# Antibody variants against a RimI-like enzyme

Our target is a ribosomal protein S18 acetylase RimI-like enzyme from Eubacteriales.

Target sequence: MIEYKNLDREIIREISEVYVKAFNCEPWNDKWTIECASKRISQMINCEGFNGLVAFDEEKLVGMILGSIEYYYDAVLFQIKELCVDPKIKGAGIGSKLLSEFITRLKAKGIDRVILLTLKTNETEGFYKKHGFKTFENMIMMGKEI

Starting Fv, numbered sequentially along each chain: VH: QVQLQQSGAELVRPGTSVKISCKASGYGVTLYDIGWVKQRPGHGLEWIGDISLYNGATNYNEKFKGKATLTADTSSSTAYMQLSSLTSEDSAVYFCATLQSRANYWGQGTTLTVSS VL: DIQMTQSSSSFSVSLGDRTTITCKASEDIIQLLAWFQQKPGNAPRLLISGATYLKTGVPSRFSGSGSGKDYTLSITSLQTEDVATYYCQQEFSEKLTFGGGTKLEIK

Structure prediction before any mutation:
Amino acid sequence: MIEYKNLDREIIREISEVYVKAFNCEPWNDKWTIECASKRISQMINCEGFNGLVAFDEEKLVGMILGSIEYYYDAVLFQIKELCVDPKIKGAGIGSKLLSEFITRLKAKGIDRVILLTLKTNETEGFYKKHGFKTFENMIMMGKEI
Amino acid sequence: QVQLQQSGAELVRPGTSVKISCKASGYGVTLYDIGWVKQRPGHGLEWIGDISLYNGATNYNEKFKGKATLTADTSSSTAYMQLSSLTSEDSAVYFCATLQSRANYWGQGTTLTVSS
Amino acid sequence: DIQMTQSSSSFSVSLGDRTTITCKASEDIIQLLAWFQQKPGNAPRLLISGATYLKTGVPSRFSGSGSGKDYTLSITSLQTEDVATYYCQQEFSEKLTFGGGTKLEIK
Repeated sequence: MIEYKNLDREIIREISEVYVKAFNCEPWNDKWTIECASKRISQMINCEGFNGLVAFDEEKLVGMILGSIEYYYDAVLFQIKELCVDPKIKGAGIGSKLLSEFITRLKAKGIDRVILLTLKTNETEGFYKKHGFKTFENMIMMGKEI
Repeated sequence: QVQLQQSGAELVRPGTSVKISCKASGYGVTLYDIGWVKQRPGHGLEWIGDISLYNGATNYNEKFKGKATLTADTSSSTAYMQLSSLTSEDSAVYFCATLQSRANYWGQGTTLTVSS
Repeated sequence: DIQMTQSSSSFSVSLGDRTTITCKASEDIIQLLAWFQQKPGNAPRLLISGATYLKTGVPSRFSGSGSGKDYTLSITSLQTEDVATYYCQQEFSEKLTFGGGTKLEIK
């Protein structure tokens, strides 16, 4: 039985375990350590306007979503920063259920716009399009080594 | 509910090896990693390492590499720890536990005595 | 490795008293700290995780606090069943480490 709970500092280690497993696999293929993941999750929790949700199968954490409020000139919107599911349970629809439940909770808080950045692949972009997201074709992400 | 049942006490001679088992039972046990902890009389707790009941992946405390070998039989949800080249410093109570879970389950402990 | 130091190895306390146990980490562990209770002959029992989050079924007289490197377990109105050894554990590093333990005894 899957249960949803608000994401808080109690479970950062458990979140970090799932985070490392998920993002060190395809399609992301990152090199996260538990320490790095824990610092990132702690940083996000400390951001103004933070909100997050976790999924448990009994007492085992199996998925998470989090982000923070962004103030724009014409809206208060929410930027999703992370969404991941334990690779062991991929295909059980947990990611879709987490996203849907999270959006419902954000809407109840008066948030009516949600944005995110993700990899441009059929799987990742298709997942969000299925949930009503539209790609901003006129936007890009740019970086510079310094 | 998850339960962890460890094998019984062991009395062994120096220089031999021993294998301690930890059988996990209950709902969703394959989602858990099994950690191993050493406790010597009058000393604190030391983490030895952990092993996934899903795929057998291990993570070791460097201090115990070469001393402890963690394996798992995923079909029976049983984790094993083999301790090699035993000395009197290996005499301890050894616990298995789900250390990185909010539902922190512990085995009952296995007493190992290494004596000539 | 992250070293966890519990400065007192034992306390003698009276029933009903308030007691505090301290734990110092060698580096900032961002509140990724657990407290365990262990009675003789038993496995440790998780009391608190995330420095301050009391586990279900643990009496409300237990509480945790702290941040950075410095953490405290408090027991108000000590009961006979609280006589035990208490360990802190950091969960920040891949390598989990425990404090040396603090034994509570009744005067």

Every structure and every change in binding here was predicted, not measured.

## 1. VH Y27W + VL F92L

We began with two aromatics. VH Y27 hydrogen-bonded to target D57 and lay against D57 and E58, while VL F92 rested on target E35 and K39. The variant badly underperformed in silico, with no reliable pose. Losing either the hydroxyl or the phenyl ring could have been responsible.

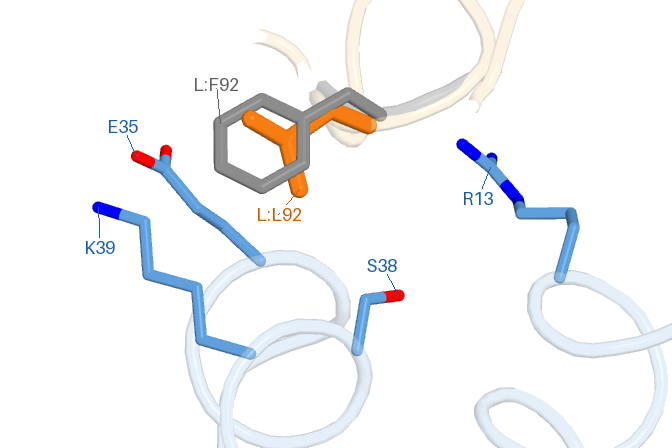
VL F92L near R13, E35, S38 and K39, with the old side chain gray, the new one orange and target residues blue. Only one of the repeated predictions is pictured each time, with dashes for its possible hydrogen bonds; the discussion ignores those that don't recur across predictions.

## 2. VL E91D + VL L96V

In CDR-L3, VL E91 lay against target R13 and made a backbone hydrogen bond to it; VL L96 only grazed it. The modelled interface deteriorated sharply, and placement became uncertain. Both substitutions shortened side chains, perhaps leaving the arginine poorly supported.

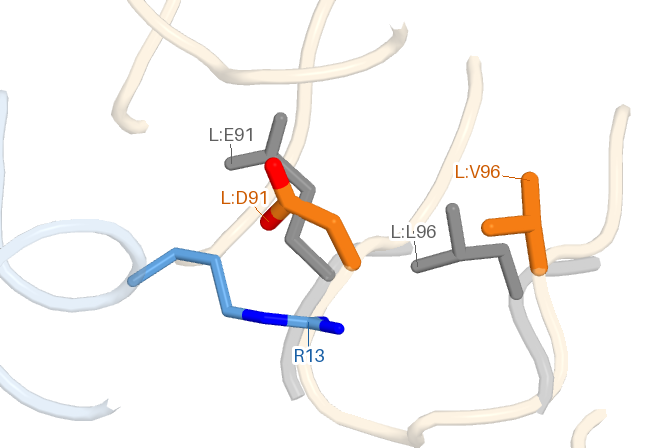
VL E91D + VL L96V beside target R13.

## 3. VH L31Y + VL K55H

VH L31 touched target K60 and made a backbone hydrogen bond to K88. VL K55 formed a salt bridge with target E10. This pair was far inferior by the score and gave no trustworthy complex. A shorter, mostly neutral histidine would struggle to keep that bridge, though tyrosine's bulk may also have mattered.

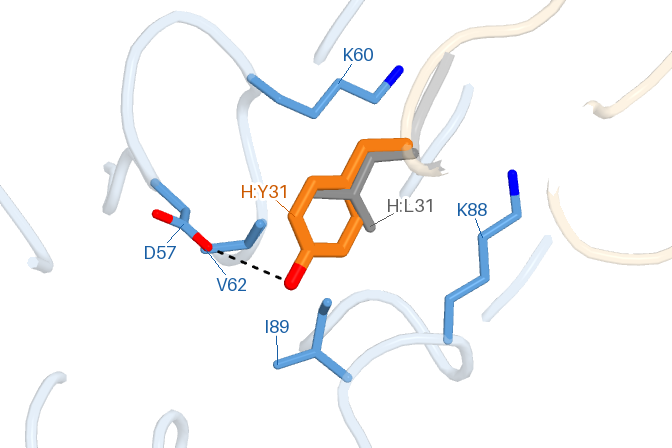
VH L31Y among target D57, K60, V62, K88 and I89.

## 4. VH Y27N + VH L31R + VL I30R + VL S49H

Alongside VH Y27 and VH L31, which held the target's D57 and K60 region, this variant replaced VL I30, touching target R9 and S38, and framework VL S49, brushing E10.

The score hardly moved and the parent stayed, but the antibody docked differently. VH R31 met target F136 and N138, VL R30 paired with E101 near R105, VL H49 touched G110, and VH N27 had no stable partner. Similar scores can therefore hide different interfaces.

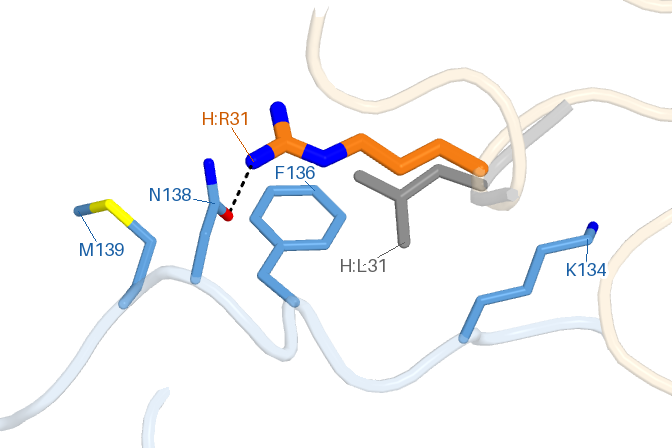
VH L31R near target K134, F136, N138 and M139, with the old binder superimposed on the new pose.

## 5. VH R102W + VL I30T + VL S49R + VL F92M

VH R102 in CDR-H3 formed a salt bridge with target E59 and contacted E14 and F56. The VL positions touched R9 and S38 (I30), E10 faintly (S49), and E35 and K39 (F92). The variant fell far below the parent in silico, without a dependable pose. Losing the arginine's charge was one plausible cause among several.

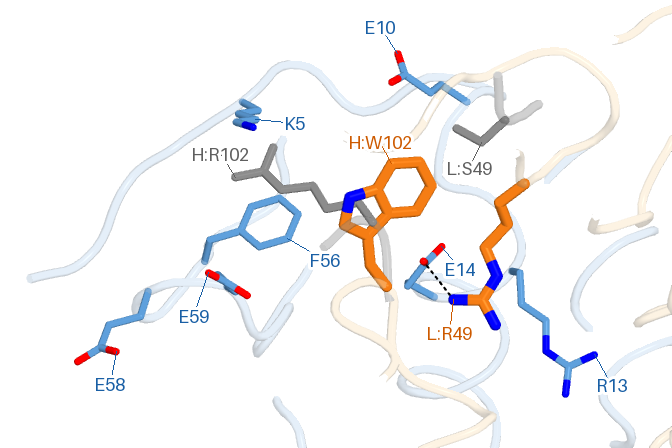
VH R102W + VL S49R near target K5, E10, E14, F56 and E59.

## 6. VL E94Q + VL K95T

At the edge of CDR-L3, VL E94 skimmed target R13 and I34, and VL K95 had no regular partner. The modelled interface improved, and this became the parent.

VL Q94 made a backbone hydrogen bond to target E35, VL I30 gained contact with K39, and VL T95 stayed unengaged. Removing two charges may have helped the loop settle, though neither substitution was tested alone.

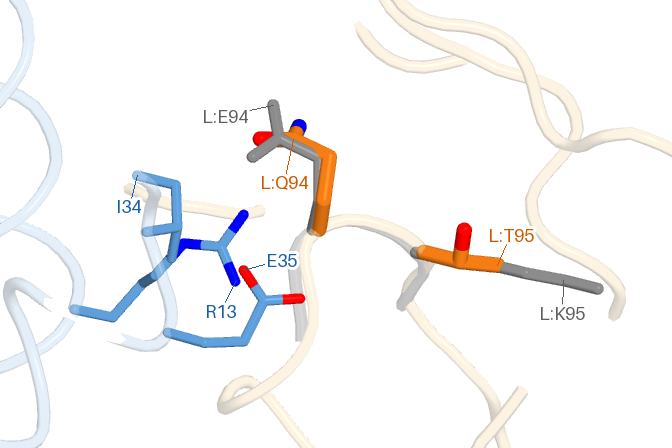
VL E94Q + VL K95T near target R13, I34 and E35.

## 7. VH S101H + VL G50L

Here were two small residues with light contacts: VH S101 to target E14, and VL G50 to R9 and E10. Enlarging both made the design far inferior by the score, and its pose was unresolved. One or both sites may have lacked room.

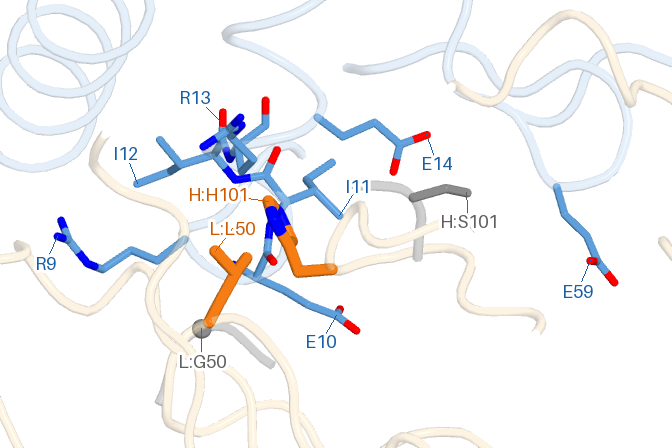
VH S101H + VL G50L near target R9, E10, R13 and E14, with the variant superimposed on the earlier pose.

## 8. VL E91Q + VL Q94D

VL E91 held target R13, and VL Q94 bonded to E35. The variant performed level with the parent in silico and was not kept.

VL Q91 preserved both R13 contacts, suggesting that they needed no negative charge. VL D94 bonded to the target's I34 backbone instead. In CDR-H3, gains by VH Q100 at target E14 and E17 came with the loss of VH A103's contact with E59.

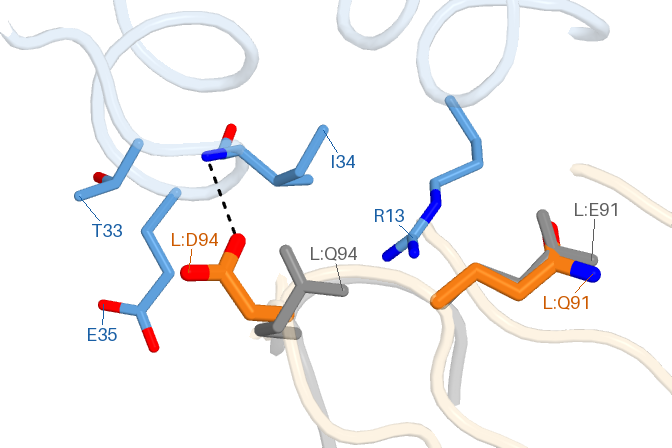
VL E91Q + VL Q94D near target R13, I34 and E35.

## 9. VH Y32R + VL F92W

VH Y32 leaned on target K60, and VL F92 covered helical E35, S38 and K39. The modelled interface deteriorated severely, leaving no credible pose. Arginine might have repelled the lysine, or tryptophan might have crowded the helix.

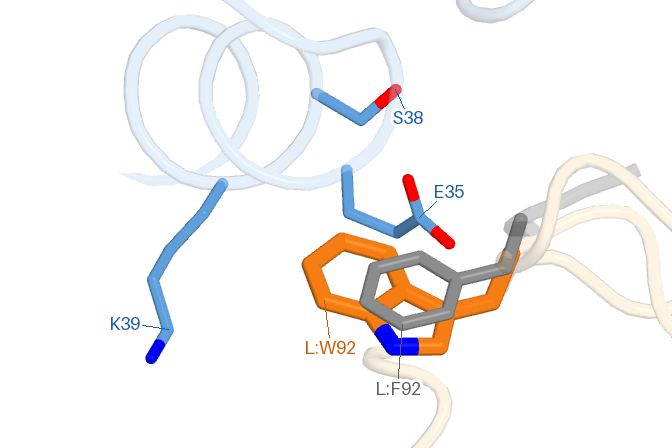
VL F92W beside target E35, S38 and K39.

## 10. VH Y54W + VH Q100D + VH Y105H + VL T52S

VH Y54 lay against target K88, VH Q100 touched R13, and VH Y105 just reached E59. VL T52 made no lasting contact. The variant outperformed the parent in silico, and all four substitutions were carried forward.

VH D100 formed a salt bridge with target K60, despite sitting near acidic E14. VH H105 hydrogen-bonded to E59, and VH S101 bonded to E14 as VH R102 let go of it. VH W54 kept K88, while VL S52 remained free. The new polar pairings probably helped.

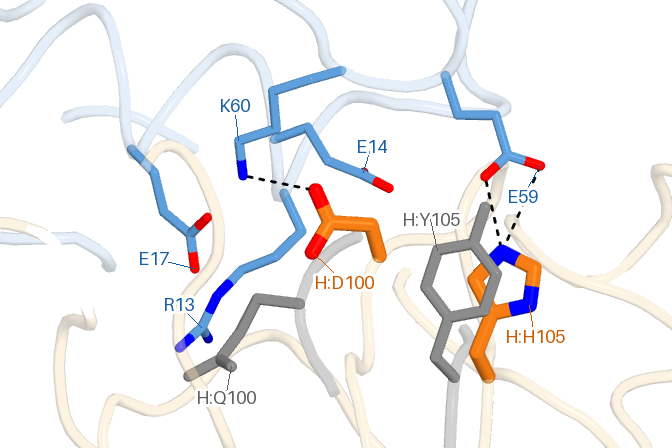
VH Q100D + VH Y105H near target R13, E14, E59 and K60.

## 11. VH Y32F + VH W54Y

These rings rested on target K60 and K88, respectively. By the score the variant was essentially unchanged, so the parent stayed. Both lysine contacts survived, and VH F32 also reached E59. The sites seemed to tolerate similar aromatics, which can lie along a lysine's hydrocarbon chain.

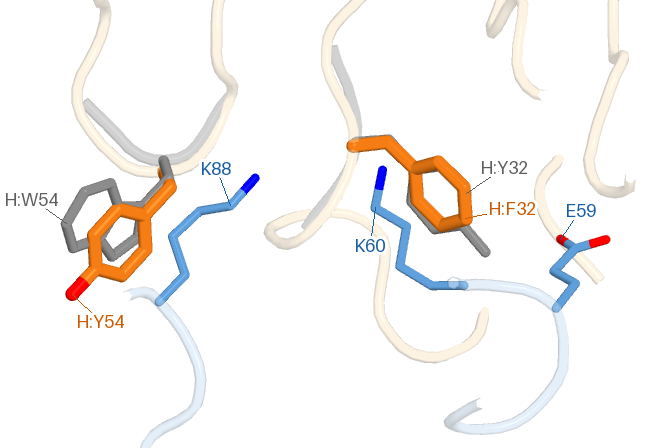
VH Y32F + VH W54Y with target E59, K60 and K88.

## 12. VH S101R + VL Y53I

VH S101 bonded to target E14 through backbone and side chain, while VL Y53 in CDR-L2 spanned loop residues D8, R9 and E10. This variant underperformed in silico.

VH R101 kept the backbone bond but lost the side-chain one, and formed no salt bridge. VL I53 missed D8, and VH Y27 lost its bond to D57. Any of these losses could have contributed.

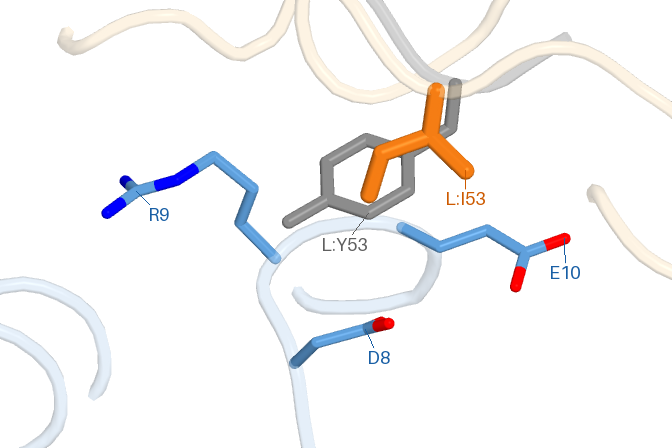
VL Y53I against target D8, R9 and E10.

## 13. VH Y27W + VH H105Q

VH Y27 and VH H105 hydrogen-bonded to target D57 and E59, respectively. The result was far inferior by the score.

VH W27 retained only E58, VH Q105 disengaged, and VH L31 lost K88. A new salt bridge from VH R102 to E59 apparently could not compensate for loosening the hold on this acidic stretch.

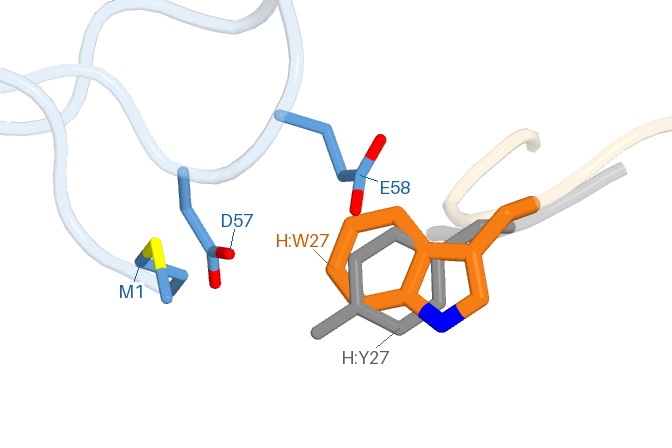
VH Y27W near target M1, D57 and E58.

## 14. VH S101L + VH R102K + VL Y53F + VL E91R

VH S101 bonded to target E14, and VH R102 now paired with E3 and touched F56. VL Y53 covered D8 to E10, and VL E91 held R13. The modelled interface deteriorated drastically, with no convincing placement. Leucine could not supply serine's hydroxyl, and VL R91 might have repelled R13, but the causes were inseparable.

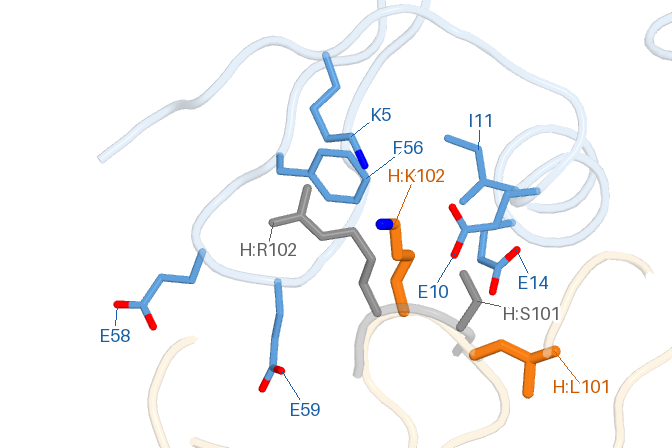
VH S101L + VH R102K near target K5, E10, E14 and F56.

## 15. VH Y27F + VH Y32K + VH H105R + VL Y53E

The three VH residues engaged target D57, K60 and E59, respectively, and VL Y53 covered D8 to E10. In silico the variant underperformed by a wide margin, and its pose was uncertain. Likely liabilities included the missing hydroxyl at VH 27, a lysine facing K60, and a glutamate near D8 and E10.

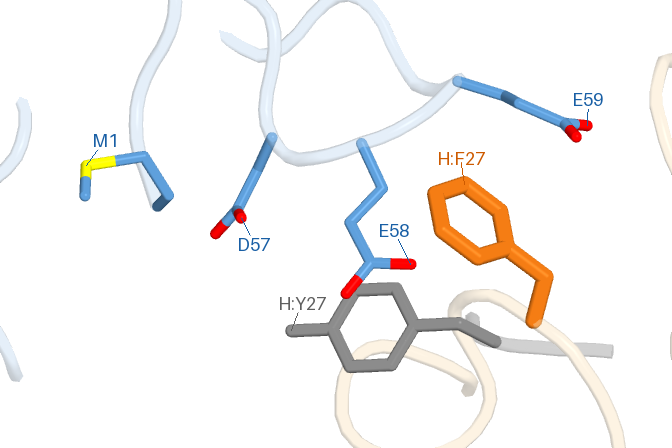
VH Y27F near target D57, E58 and E59.

## 16. VH G28N + VL E91Q

VH G28 in CDR-H1 had no consistent partner, while VL E91 lay against target R13. The variant was superior by the score and became the parent.

VH N28 added a hydrogen bond to target D57, and VL Q91 kept R13. VH S101 bonded to the E10 backbone, and VH R102 switched its salt bridge from E3 to E10. Asparagine's amide suited the aspartate, although the gain belonged to the pair.

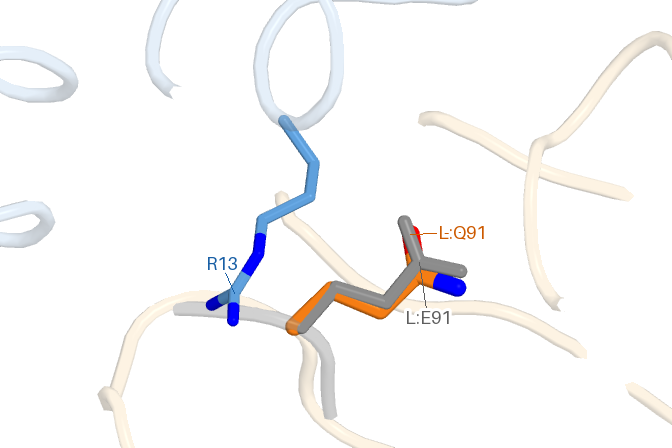
VL E91Q beside target R13.

## 17. VH Y32W + VL S93W

VH Y32 rested on target K60, and VL S93 made a backbone hydrogen bond to R13. The modelled interface deteriorated, so the parent stayed.

Both tryptophans kept those contacts, with VH W32 adding E59 and VL W93 adding E35. VH D33 also paired with K21. However, the salt bridges from VH D100 to K60 and VH R102 to E10 disappeared, suggesting that the added bulk disturbed CDR-H3.

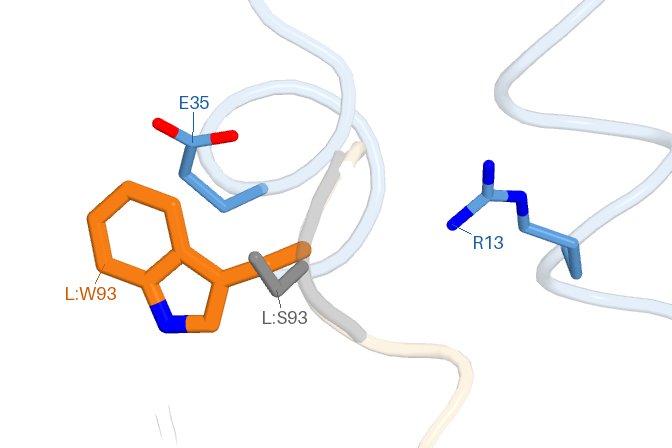
VL S93W near target R13 and E35.

## What this target wants

Variant 16 was the best overall, far superior to the start by the score, with a confidently predicted interface. It carried VH G28N + Y54W + Q100D + Y105H and VL T52S + E91Q + E94Q + K95T.

Final sequence: VH: QVQLQQSGAELVRPGTSVKISCKASGYNVTLYDIGWVKQRPGHGLEWIGDISLWNGATNYNEKFKGKATLTADTSSSTAYMQLSSLTSEDSAVYFCATLDSRANHWGQGTTLTVSS VL: DIQMTQSSSSFSVSLGDRTTITCKASEDIIQLLAWFQQKPGNAPRLLISGASYLKTGVPSRFSGSGSGKDYTLSITSLQTEDVATYYCQQQFSQTLTFGGGTKLEIK

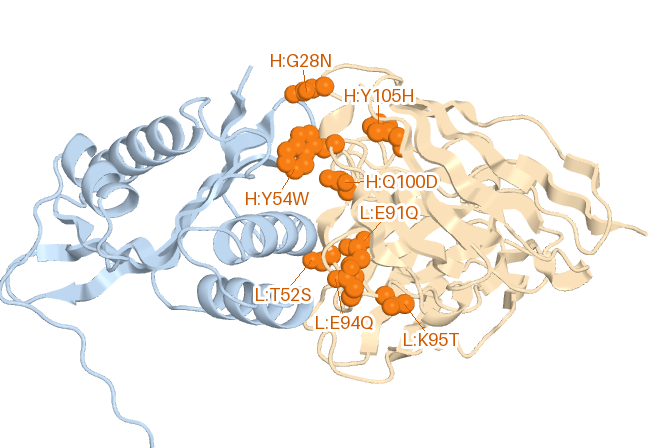
The final complex, with the target pale blue, the binder pale orange and side chains changed from the start as orange spheres.

The predictions favored hydrogen-bond donors facing the target's acids: VH Y27 and N28 at D57, VH H105 at E59, and a small VH S101 at E14. Complementary charges completed that network, with VH D100 at target K60, and VH R102 and VL K55 at E10.

They also favored rings along long side chains: tyrosine or phenylalanine at VH 32 against K60, tyrosine or tryptophan at VH 54 against K88, VL Y53 over D8 to E10, and VL F92 over E35 to K39. Neutral glutamines served at VL 91 and 94, while the backbones of VL 91 and 93 held target R13.

Because substitutions always came in groups, the cautions are provisional. The predictions argued against replacing VL F92 or VL Y53, putting another aromatic at VH 27, enlarging VH S101, placing a positive charge at VH 32, and adding bulk at the expense of existing salt bridges.